Researcher: The target is Non-histone chromosomal protein 6: MAKIKQDSSGKKRRAKKDPNAPKRYMSAYMWFAQDVRDRVKQESPTLTFGEIGKKLGQLWRELPEHERGPYQRKSDEDKARYEREKAAYEHV

The starting binder is this nanobody, with both chains numbered sequentially: QVQLVESGGGLVQAGGSLRLSCAASGSISSDYFAGWYRQAPGKQRELVAAIYLEDYTTYADSVKGRFTLSRDNAKNTVYLQMNSLKPEDTAVYYCNVYDSGDYWGQGTQVTVSS

Modelled complex:
């Protein structure tokens, strides 16, 4: 969440996003979607972006539990990275 | 039925910025997908940016680092912040919302002069 700063009129407004703030971590689904999206586009070139998004969600739901493990590990590692960077950012 | 209203287009000098808005009205679910396409004269329409479940966001290579897609689900509104605009960004920009099917805006012209 961007920091909230008060302007000279006393009204609150959100500060611009700090480019040095740590990037949010990605969920297991997001790692999966990134891994598979280009292949789905290539295999189905007439689909709109929204139809591709629906397909990605379907493929994720159909993915066997043991195949979700690698994506969950990527998400866990990214969350650990995010938490480390967030702690350092807040102390600096 | 979902109706889309685009705004924010116009004429801008190269290096400038514009923010496009797409407001959805009517019955729309809370998990819709949204994106922007553009079409320049004599070219095929291309996907510029899209936002999916969990705000998973993708961009065309030609706009990465310059354009930012975001949404405000309380207002059912999608924004495309376009920075560092180039003449090759000149096109009609179309909002596209997916919610059990595709909905399209009528398009808004963006013109970037050199």
């Amino acid at each position: 969440m961007a920091k909230i700063k008060q302007d000279s009129s006393g009204k609150k407004r959100r500060a611009k996003k700090d480019p040095n703030a740590p990037k949010r971590y990605m969920s297991a689904y997001m790692w999966f979607a990134q891994d598979v999206r280009d292949r789905v586009k290539q295999e189905s070139p007439t689909l709109t972006f929204g139809e591709i998004g629906k397909k990605l969600g379907q493929l994720w739901r159909e993915l066997p539990e043991h195949e979700r493990g690698p994506y969950q590990r990527k998400s866990d590692e990214d969350k650990a990275r995010y938490e480390r960077e967030k702690a350092a950012y807040e102390h600096v | 039925q979902v109706q889309l209203v685009e705004s924010g287009g116009g004429l801008v000098q190269a290096g400038g910025s514009l923010r496009l808005s797409c407001a959805a009205s009517g019955s729309i679910s809370s998990d819709y997908f949204a994106g922007w396409y553009r079409q320049a004269p004599g070219k095929q329409r291309e996907l510029v940016a899209a936002i999916y479940l969990e705000d998973y966001t993708t961009y065309a290579d030609s706009v990465k680092g310059r354009f930012t897609l975001s949404r405000d689900n309380a207002k059912n509104t999608v924004y495309l912040q376009m920075n560092s605009l180039k003449p090759e960004d000149t096109a009609v920009y179309y909002c596209n919302v997916y919610d059990s099917g595709d909905y399209w805006g009528q398009g808004t012209q963006v013109t970037v002069s050199s």

Modeller: Every structure and outcome here is a computed view of the interface, not a laboratory measurement.

Researcher: The first step is Y98R. The binder's Tyr98, in CDR3, rests against the target's Gly50, Glu51 and Lys54. True or false: predicted binding changes very little.

Modeller: False; it deteriorates, so the starting design remains our template, the best so far. The variant has no reliable pose. Arginine could in principle pair with the target's Glu51, but losing a flat ring against the helix may matter more.

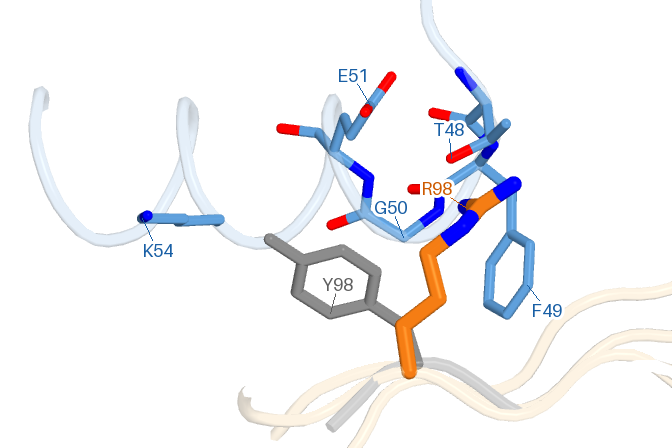
Y98R overlaid on the template's pose, with the old side chain gray, the new one orange, and target Thr48, Phe49, Gly50, Glu51 and Lys54 blue. Each close-up shows one of several predicted models, with close polar atoms joined by dashes; a bond that most other predictions lack is treated as absent in the text.

Researcher: Next, Y56H comes with Y98D. The binder's Tyr56, in CDR2, touches the target's Met30, Ala33 and Arg37. Is predicted binding stronger or weaker?

Modeller: Weaker, and neither new side chain can be placed with confidence. Both mutations replace a large ring with something smaller and more polar, which may cost packing, but their effects cannot be separated.

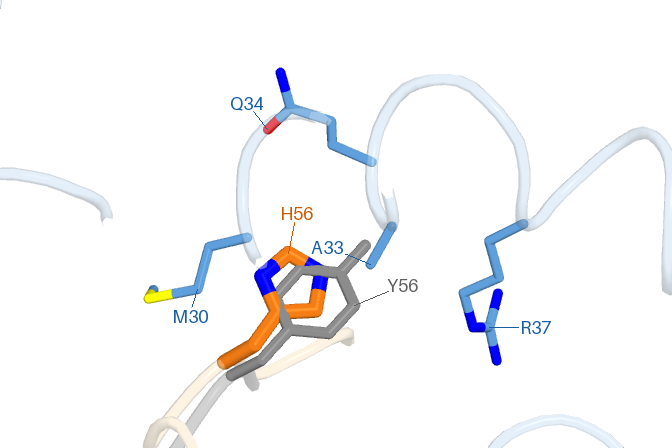
Y56H overlaid on the template's pose, with target Met30, Ala33, Gln34 and Arg37.

Researcher: The binder's Phe33, in CDR1, lies against the target's Phe49, Gly50, Gly53 and Lys54. Is F33Y harmful or helpful?

Modeller: Neither; it is predicted to be roughly neutral, and the template stays. Tyrosine adds a hydrogen bond to the backbone of the target's Gly53 but loses the Lys54 contact, perhaps an even trade.

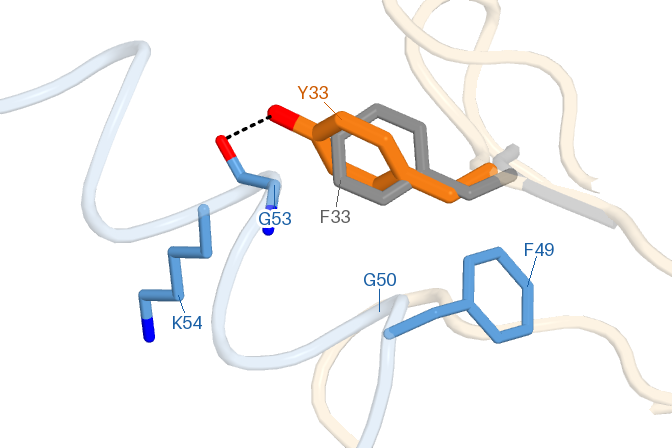
F33Y beside target Phe49, Gly50, Gly53 and Lys54.

Researcher: What happens when that same ring gives way to valine, in F33V?

Modeller: Predicted binding stays about level, so the template is unchanged. Valine still reaches the target's Phe49, Gly50 and Gly53. It loses the target's Lys54, which instead forms a salt bridge and a backbone hydrogen bond with the binder's Asp31, while the binder's Tyr56 picks up the target's Gln34. These gains may offset the missing ring.

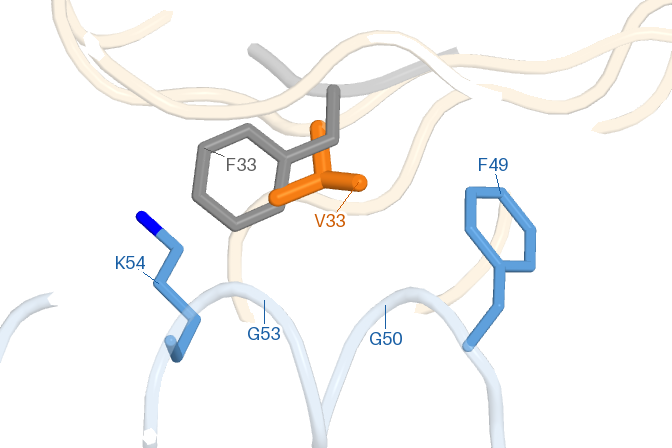
F33V beside target Phe49, Gly50, Gly53 and Lys54.

Researcher: The binder's Tyr52, in CDR2, contacts the target's Phe49 and Gly53. Would leaving Y52R off the panel mean missing a better binder?

Modeller: No; predicted binding declines, and no dependable pose emerges. A flexible, charged side chain is probably a poor substitute for a ring on this nonpolar patch.

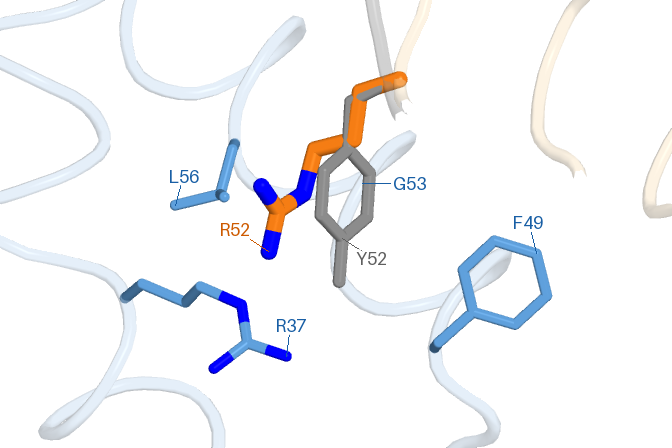
Y52R overlaid on the template's pose, with target Arg37, Phe49, Gly53 and Leu56.

Researcher: F33Y and Y56L together alter the binder's rings facing the target's Gly53 and Met30, respectively. Could they cost it some grip?

Modeller: Yes, the predicted grip loosens, leaving the new contacts uncertain. Since F33Y alone is about neutral, suspicion falls on Y56L. Leucine is hydrophobic, but may not cover the target's helix as a broad ring does.

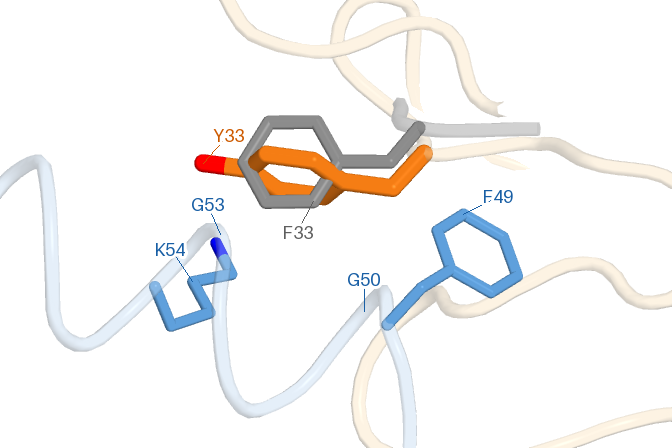
F33Y, from the paired mutations, beside target Phe49, Gly50, Gly53 and Lys54.

Researcher: Y56F removes only the hydroxyl from the binder's ring on the target's Met30, Ala33 and Arg37. True or false: predicted binding changes very little.

Modeller: True, and the template keeps tyrosine. Phenylalanine holds on to the target's Met30 and Ala33 and exchanges Arg37 for Gln34. The hydroxyl therefore seems dispensable, with the ring doing most of the work.

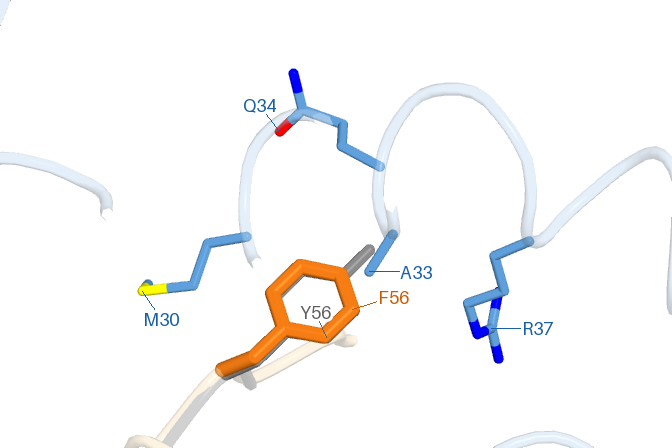
Y56F beside target Met30, Ala33, Gln34 and Arg37.

Researcher: The binder's Ile51, in CDR2, only grazes the target's Phe49. Pick the word for predicted binding with I51L: stronger or weaker?

Modeller: Neither; it is about equal, so the mutation is not carried forward. Leucine is just as marginal a contact, and swapping similar side chains here probably leaves the binding surface much as it is.

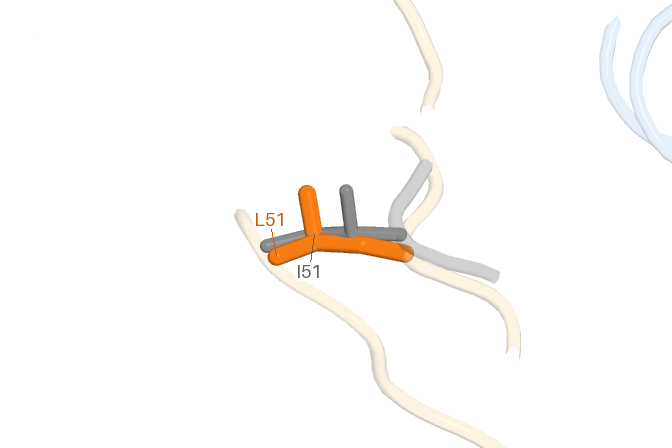
I51L, with no target residue near enough to be drawn.

Researcher: Y98F changes the binder's ring lying on the target's Gly50, Glu51 and Lys54. Does it harm or help the complex?

Modeller: Neither, by the prediction, and the template stands. Phenylalanine touches the same target residues, suggesting that the ring matters more than its hydroxyl. Glycine has no side chain, so a flat ring can lie close to the helix backbone there.

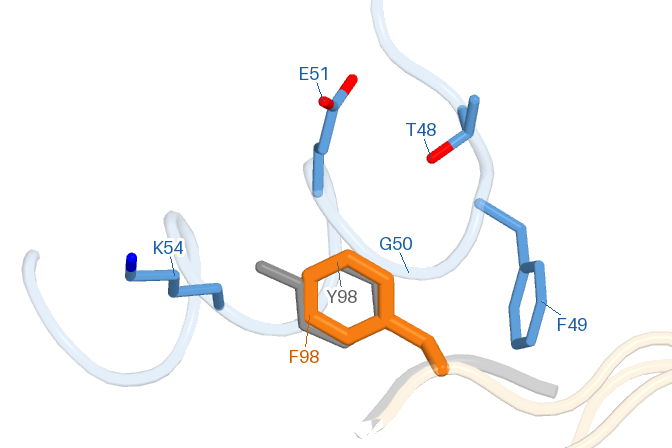
Y98F beside target Thr48, Phe49, Gly50, Glu51 and Lys54.

Researcher: What happens with Y52T, which puts a short side chain where the binder's tyrosine meets the target's Phe49 and Gly53?

Modeller: Binding is expected to deteriorate, and the pose is unresolved. Threonine offers a hydroxyl but little reach. As long arginine also fares worse, the missing ring is a likelier explanation than length or charge alone.

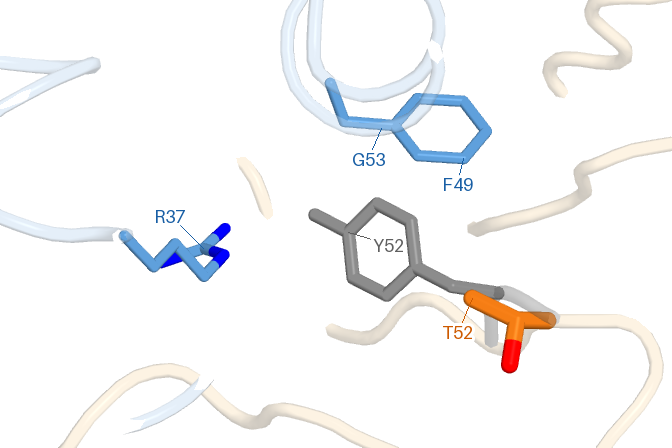
Y52T overlaid on the template's pose, with target Arg37, Phe49 and Gly53.

Researcher: F33I with Y56A replaces the binder's rings against the target's Phe49 and Met30, respectively. Would skipping this pair mean overlooking a better binder?

Modeller: No; modelled binding falls, with no trustworthy placement. Neither mutation appears alone. Still, binder position 33 tolerates valine, so cutting position 56 down to a methyl group is the more plausible cause.

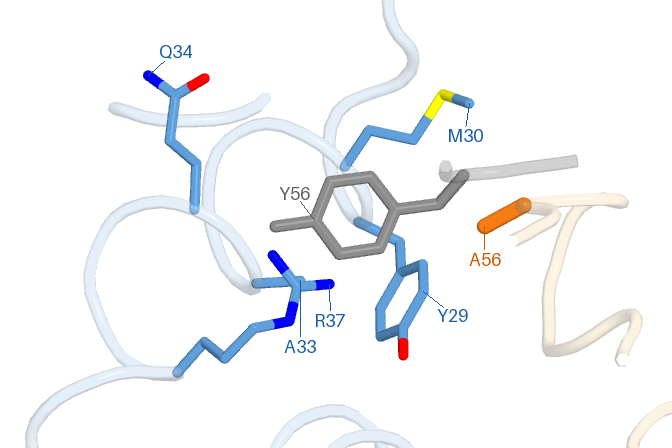
Y56A beside target Tyr29, Met30, Ala33, Gln34 and Arg37.

Researcher: The binder's Asn96, in CDR3, sits against the target's Phe49. Could N96S cost some grip?

Modeller: No, the predicted grip tightens greatly, and this variant becomes the template. Serine still touches Phe49. The binder's Tyr52 now hydrogen-bonds to that residue's backbone, and the binder's Tyr56 gains contact with the target's Gln34. The smaller side chain may let Phe49 settle in better, bringing neighbouring groups into position.

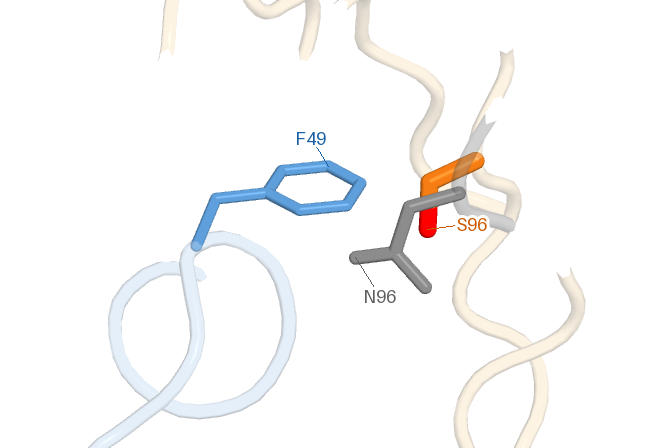
N96S beside target Phe49.

Researcher: On this template, Y98L replaces the binder's ring over the target's Gly50, Glu51 and Lys54. True or false: predicted binding hardly changes.

Modeller: False; it deteriorates sharply, and no pose is convincing. With phenylalanine tolerated on the earlier template, this suggests that the site needs a flat aromatic face, and that hydrophobicity alone is insufficient.

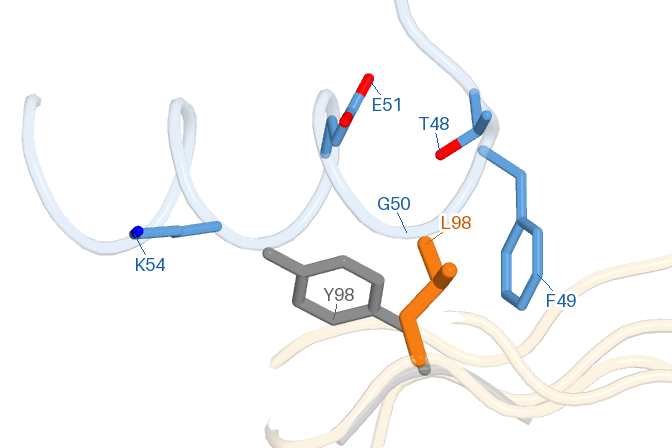
Y98L overlaid on the template's pose, with target Thr48, Phe49, Gly50, Glu51 and Lys54.

Researcher: The binder's Tyr52 now has that backbone hydrogen bond as well as its packing against the target's Phe49 and Gly53. Is predicted binding stronger or weaker with Y52N?

Modeller: Far weaker, with no contacts that can be trusted. Asparagine can form hydrogen bonds, but is probably too short to reach the same backbone or replace the ring's surface.

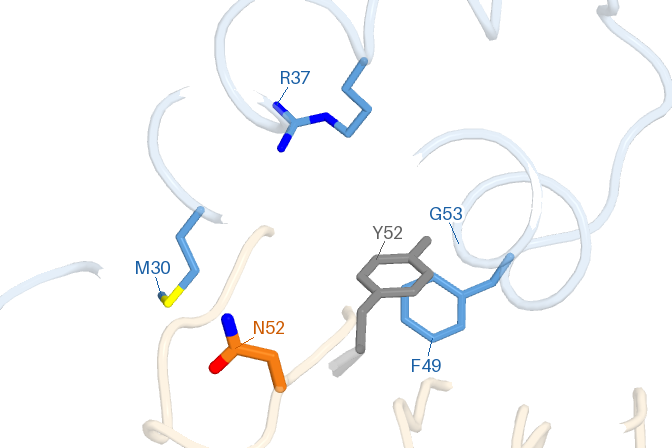
Y52N beside target Met30, Arg37, Phe49 and Gly53.

Researcher: Y52R and S96P both change binder residues touching the target's Phe49. Is the pair harmful or helpful?

Modeller: Very harmful in the prediction, and the arrangement of the complex is uncertain. Y52R is already unfavorable alone. Proline may add trouble by constraining the backbone and removing its amide hydrogen, but its share is unknown.

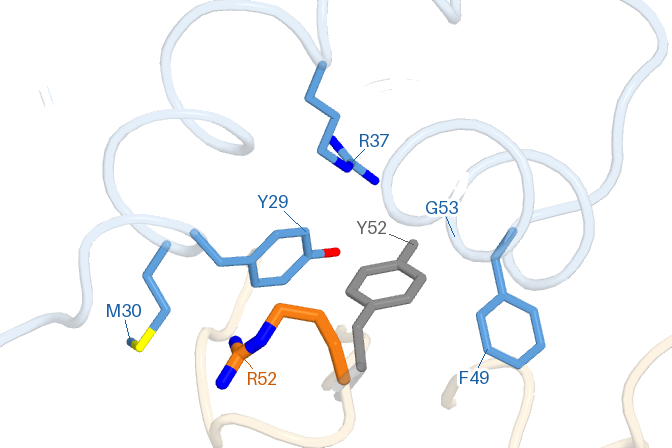
Y52R overlaid on the template's pose, with target Tyr29, Met30, Arg37, Phe49 and Gly53.

Researcher: The binder's Leu53, in CDR2, leans on the target's Tyr29. What happens when the binder carries L53Q?

Modeller: Binding is predicted to improve, so L53Q joins N96S in the template. Glutamine keeps the packing and adds hydrogen bonds to the target's Tyr29 and the backbone of its Gly53. Its carbon chain seems to stand in for leucine while its amide reaches polar partners that leucine cannot use.

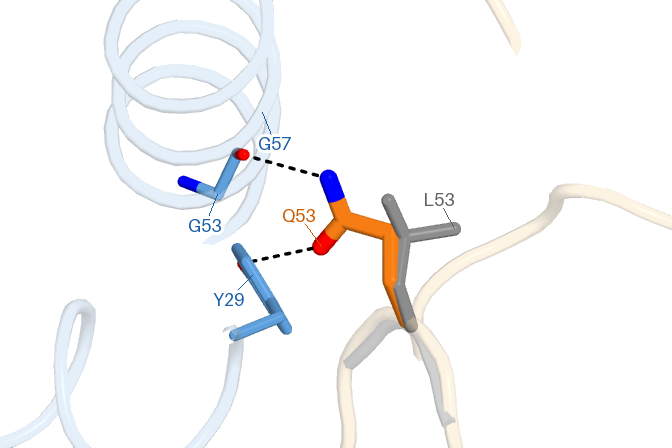
L53Q beside target Tyr29, Gly53 and Gly57.

Researcher: Y56W with Y98D changes the binder's tyrosines on the target's Met30, Ala33 and Arg37 and on its Gly50, Glu51 and Lys54. Would omitting this pair mean missing a better binder?

Modeller: No; predicted binding drops steeply, without a credible pose. Aspartate removes a ring and may be repelled by the target's Glu51, while tryptophan may be too bulky. Neither is isolated, so tryptophan's own effect remains open.

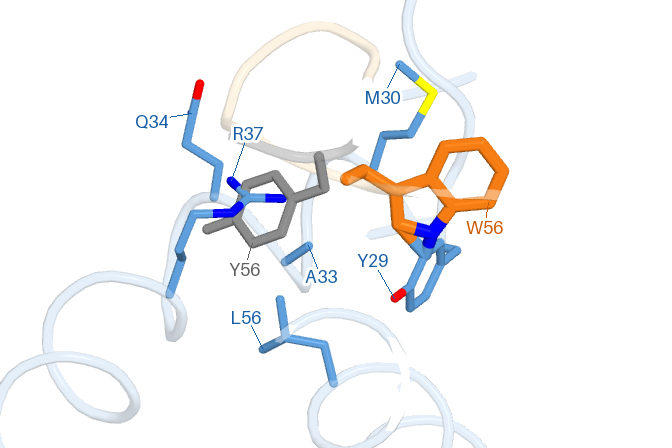
Y56W beside target Tyr29, Met30, Ala33, Gln34, Arg37 and Leu56.

Researcher: F33L comes with T58Y. The binder's Phe33 touches the target's Phe49, Gly50, Gly53 and Lys54, and the binder's Thr58, in CDR2, meets the target's Arg37. Could these mutations cost some grip?

Modeller: No, the modelled grip tightens, and both enter the template. Leucine retains only the target's Phe49 and Gly53, the new tyrosine lies against Arg37, and the binder's Tyr52 gains contact with the target's Ile52. A ring may cover arginine better than threonine does, or leucine may allow a closer fit; the credit cannot be divided.

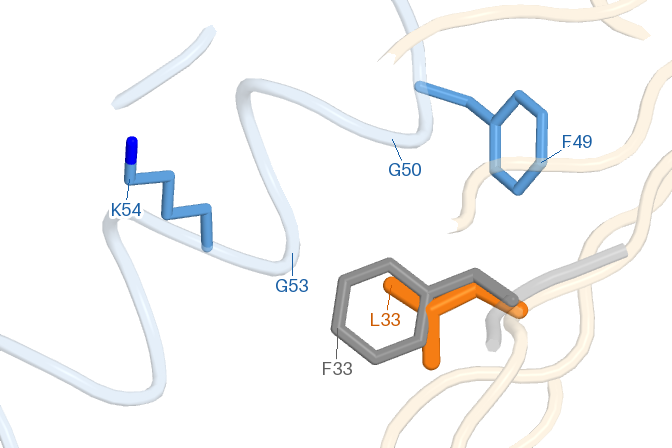
F33L beside target Phe49, Gly50, Gly53 and Lys54.

Researcher: Which design is best overall?

Modeller: The one carrying F33L, L53Q, T58Y and N96S, predicted to bind far better than the start: QVQLVESGGGLVQAGGSLRLSCAASGSISSDYLAGWYRQAPGKQRELVAAIYQEDYTYYADSVKGRFTLSRDNAKNTVYLQMNSLKPEDTAVYYCSVYDSGDYWGQGTQVTVSS

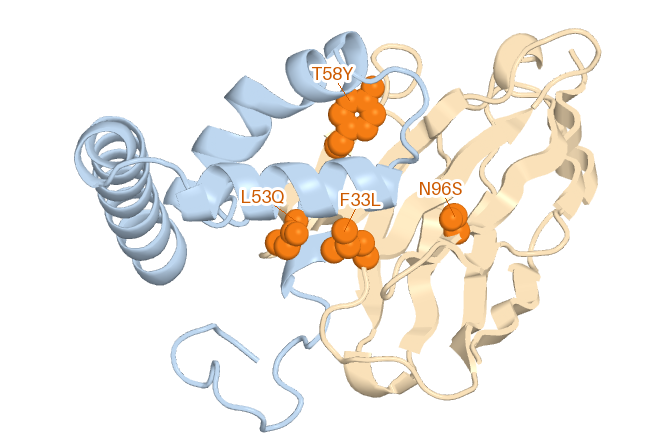
The final complex, with the target pale blue, the binder pale orange and side chains that differ from the start as orange spheres.

Researcher: What does this target want from a binder?

Modeller: The predictions favor surrounding the target's Phe49, here with the binder's Leu33, Tyr37, Leu47, Ala50, Tyr52 and Ser96. Hydrogen bonds run from the binder's Tyr37 to that residue's backbone, and from its Glu54 and Asp102 to the target's Ser27 and Thr48, though no step tests these. In the final design, the binder's Tyr52 hydrogen-bonds to the target's Arg37 rather than the Phe49 backbone.

On the binder, the predictions favor tyrosine at 52, tyrosine or phenylalanine at 56 and 98, a small serine at 96, and a glutamine that both packs and hydrogen-bonds at 53. Position 33 accepts several largely hydrophobic side chains, with leucine doing well alongside tyrosine at 58. The thing to avoid is trading the rings at 52, 56 or 98 for charged, small or aliphatic side chains: every variant that does so, alone or in combination, is predicted to bind more weakly.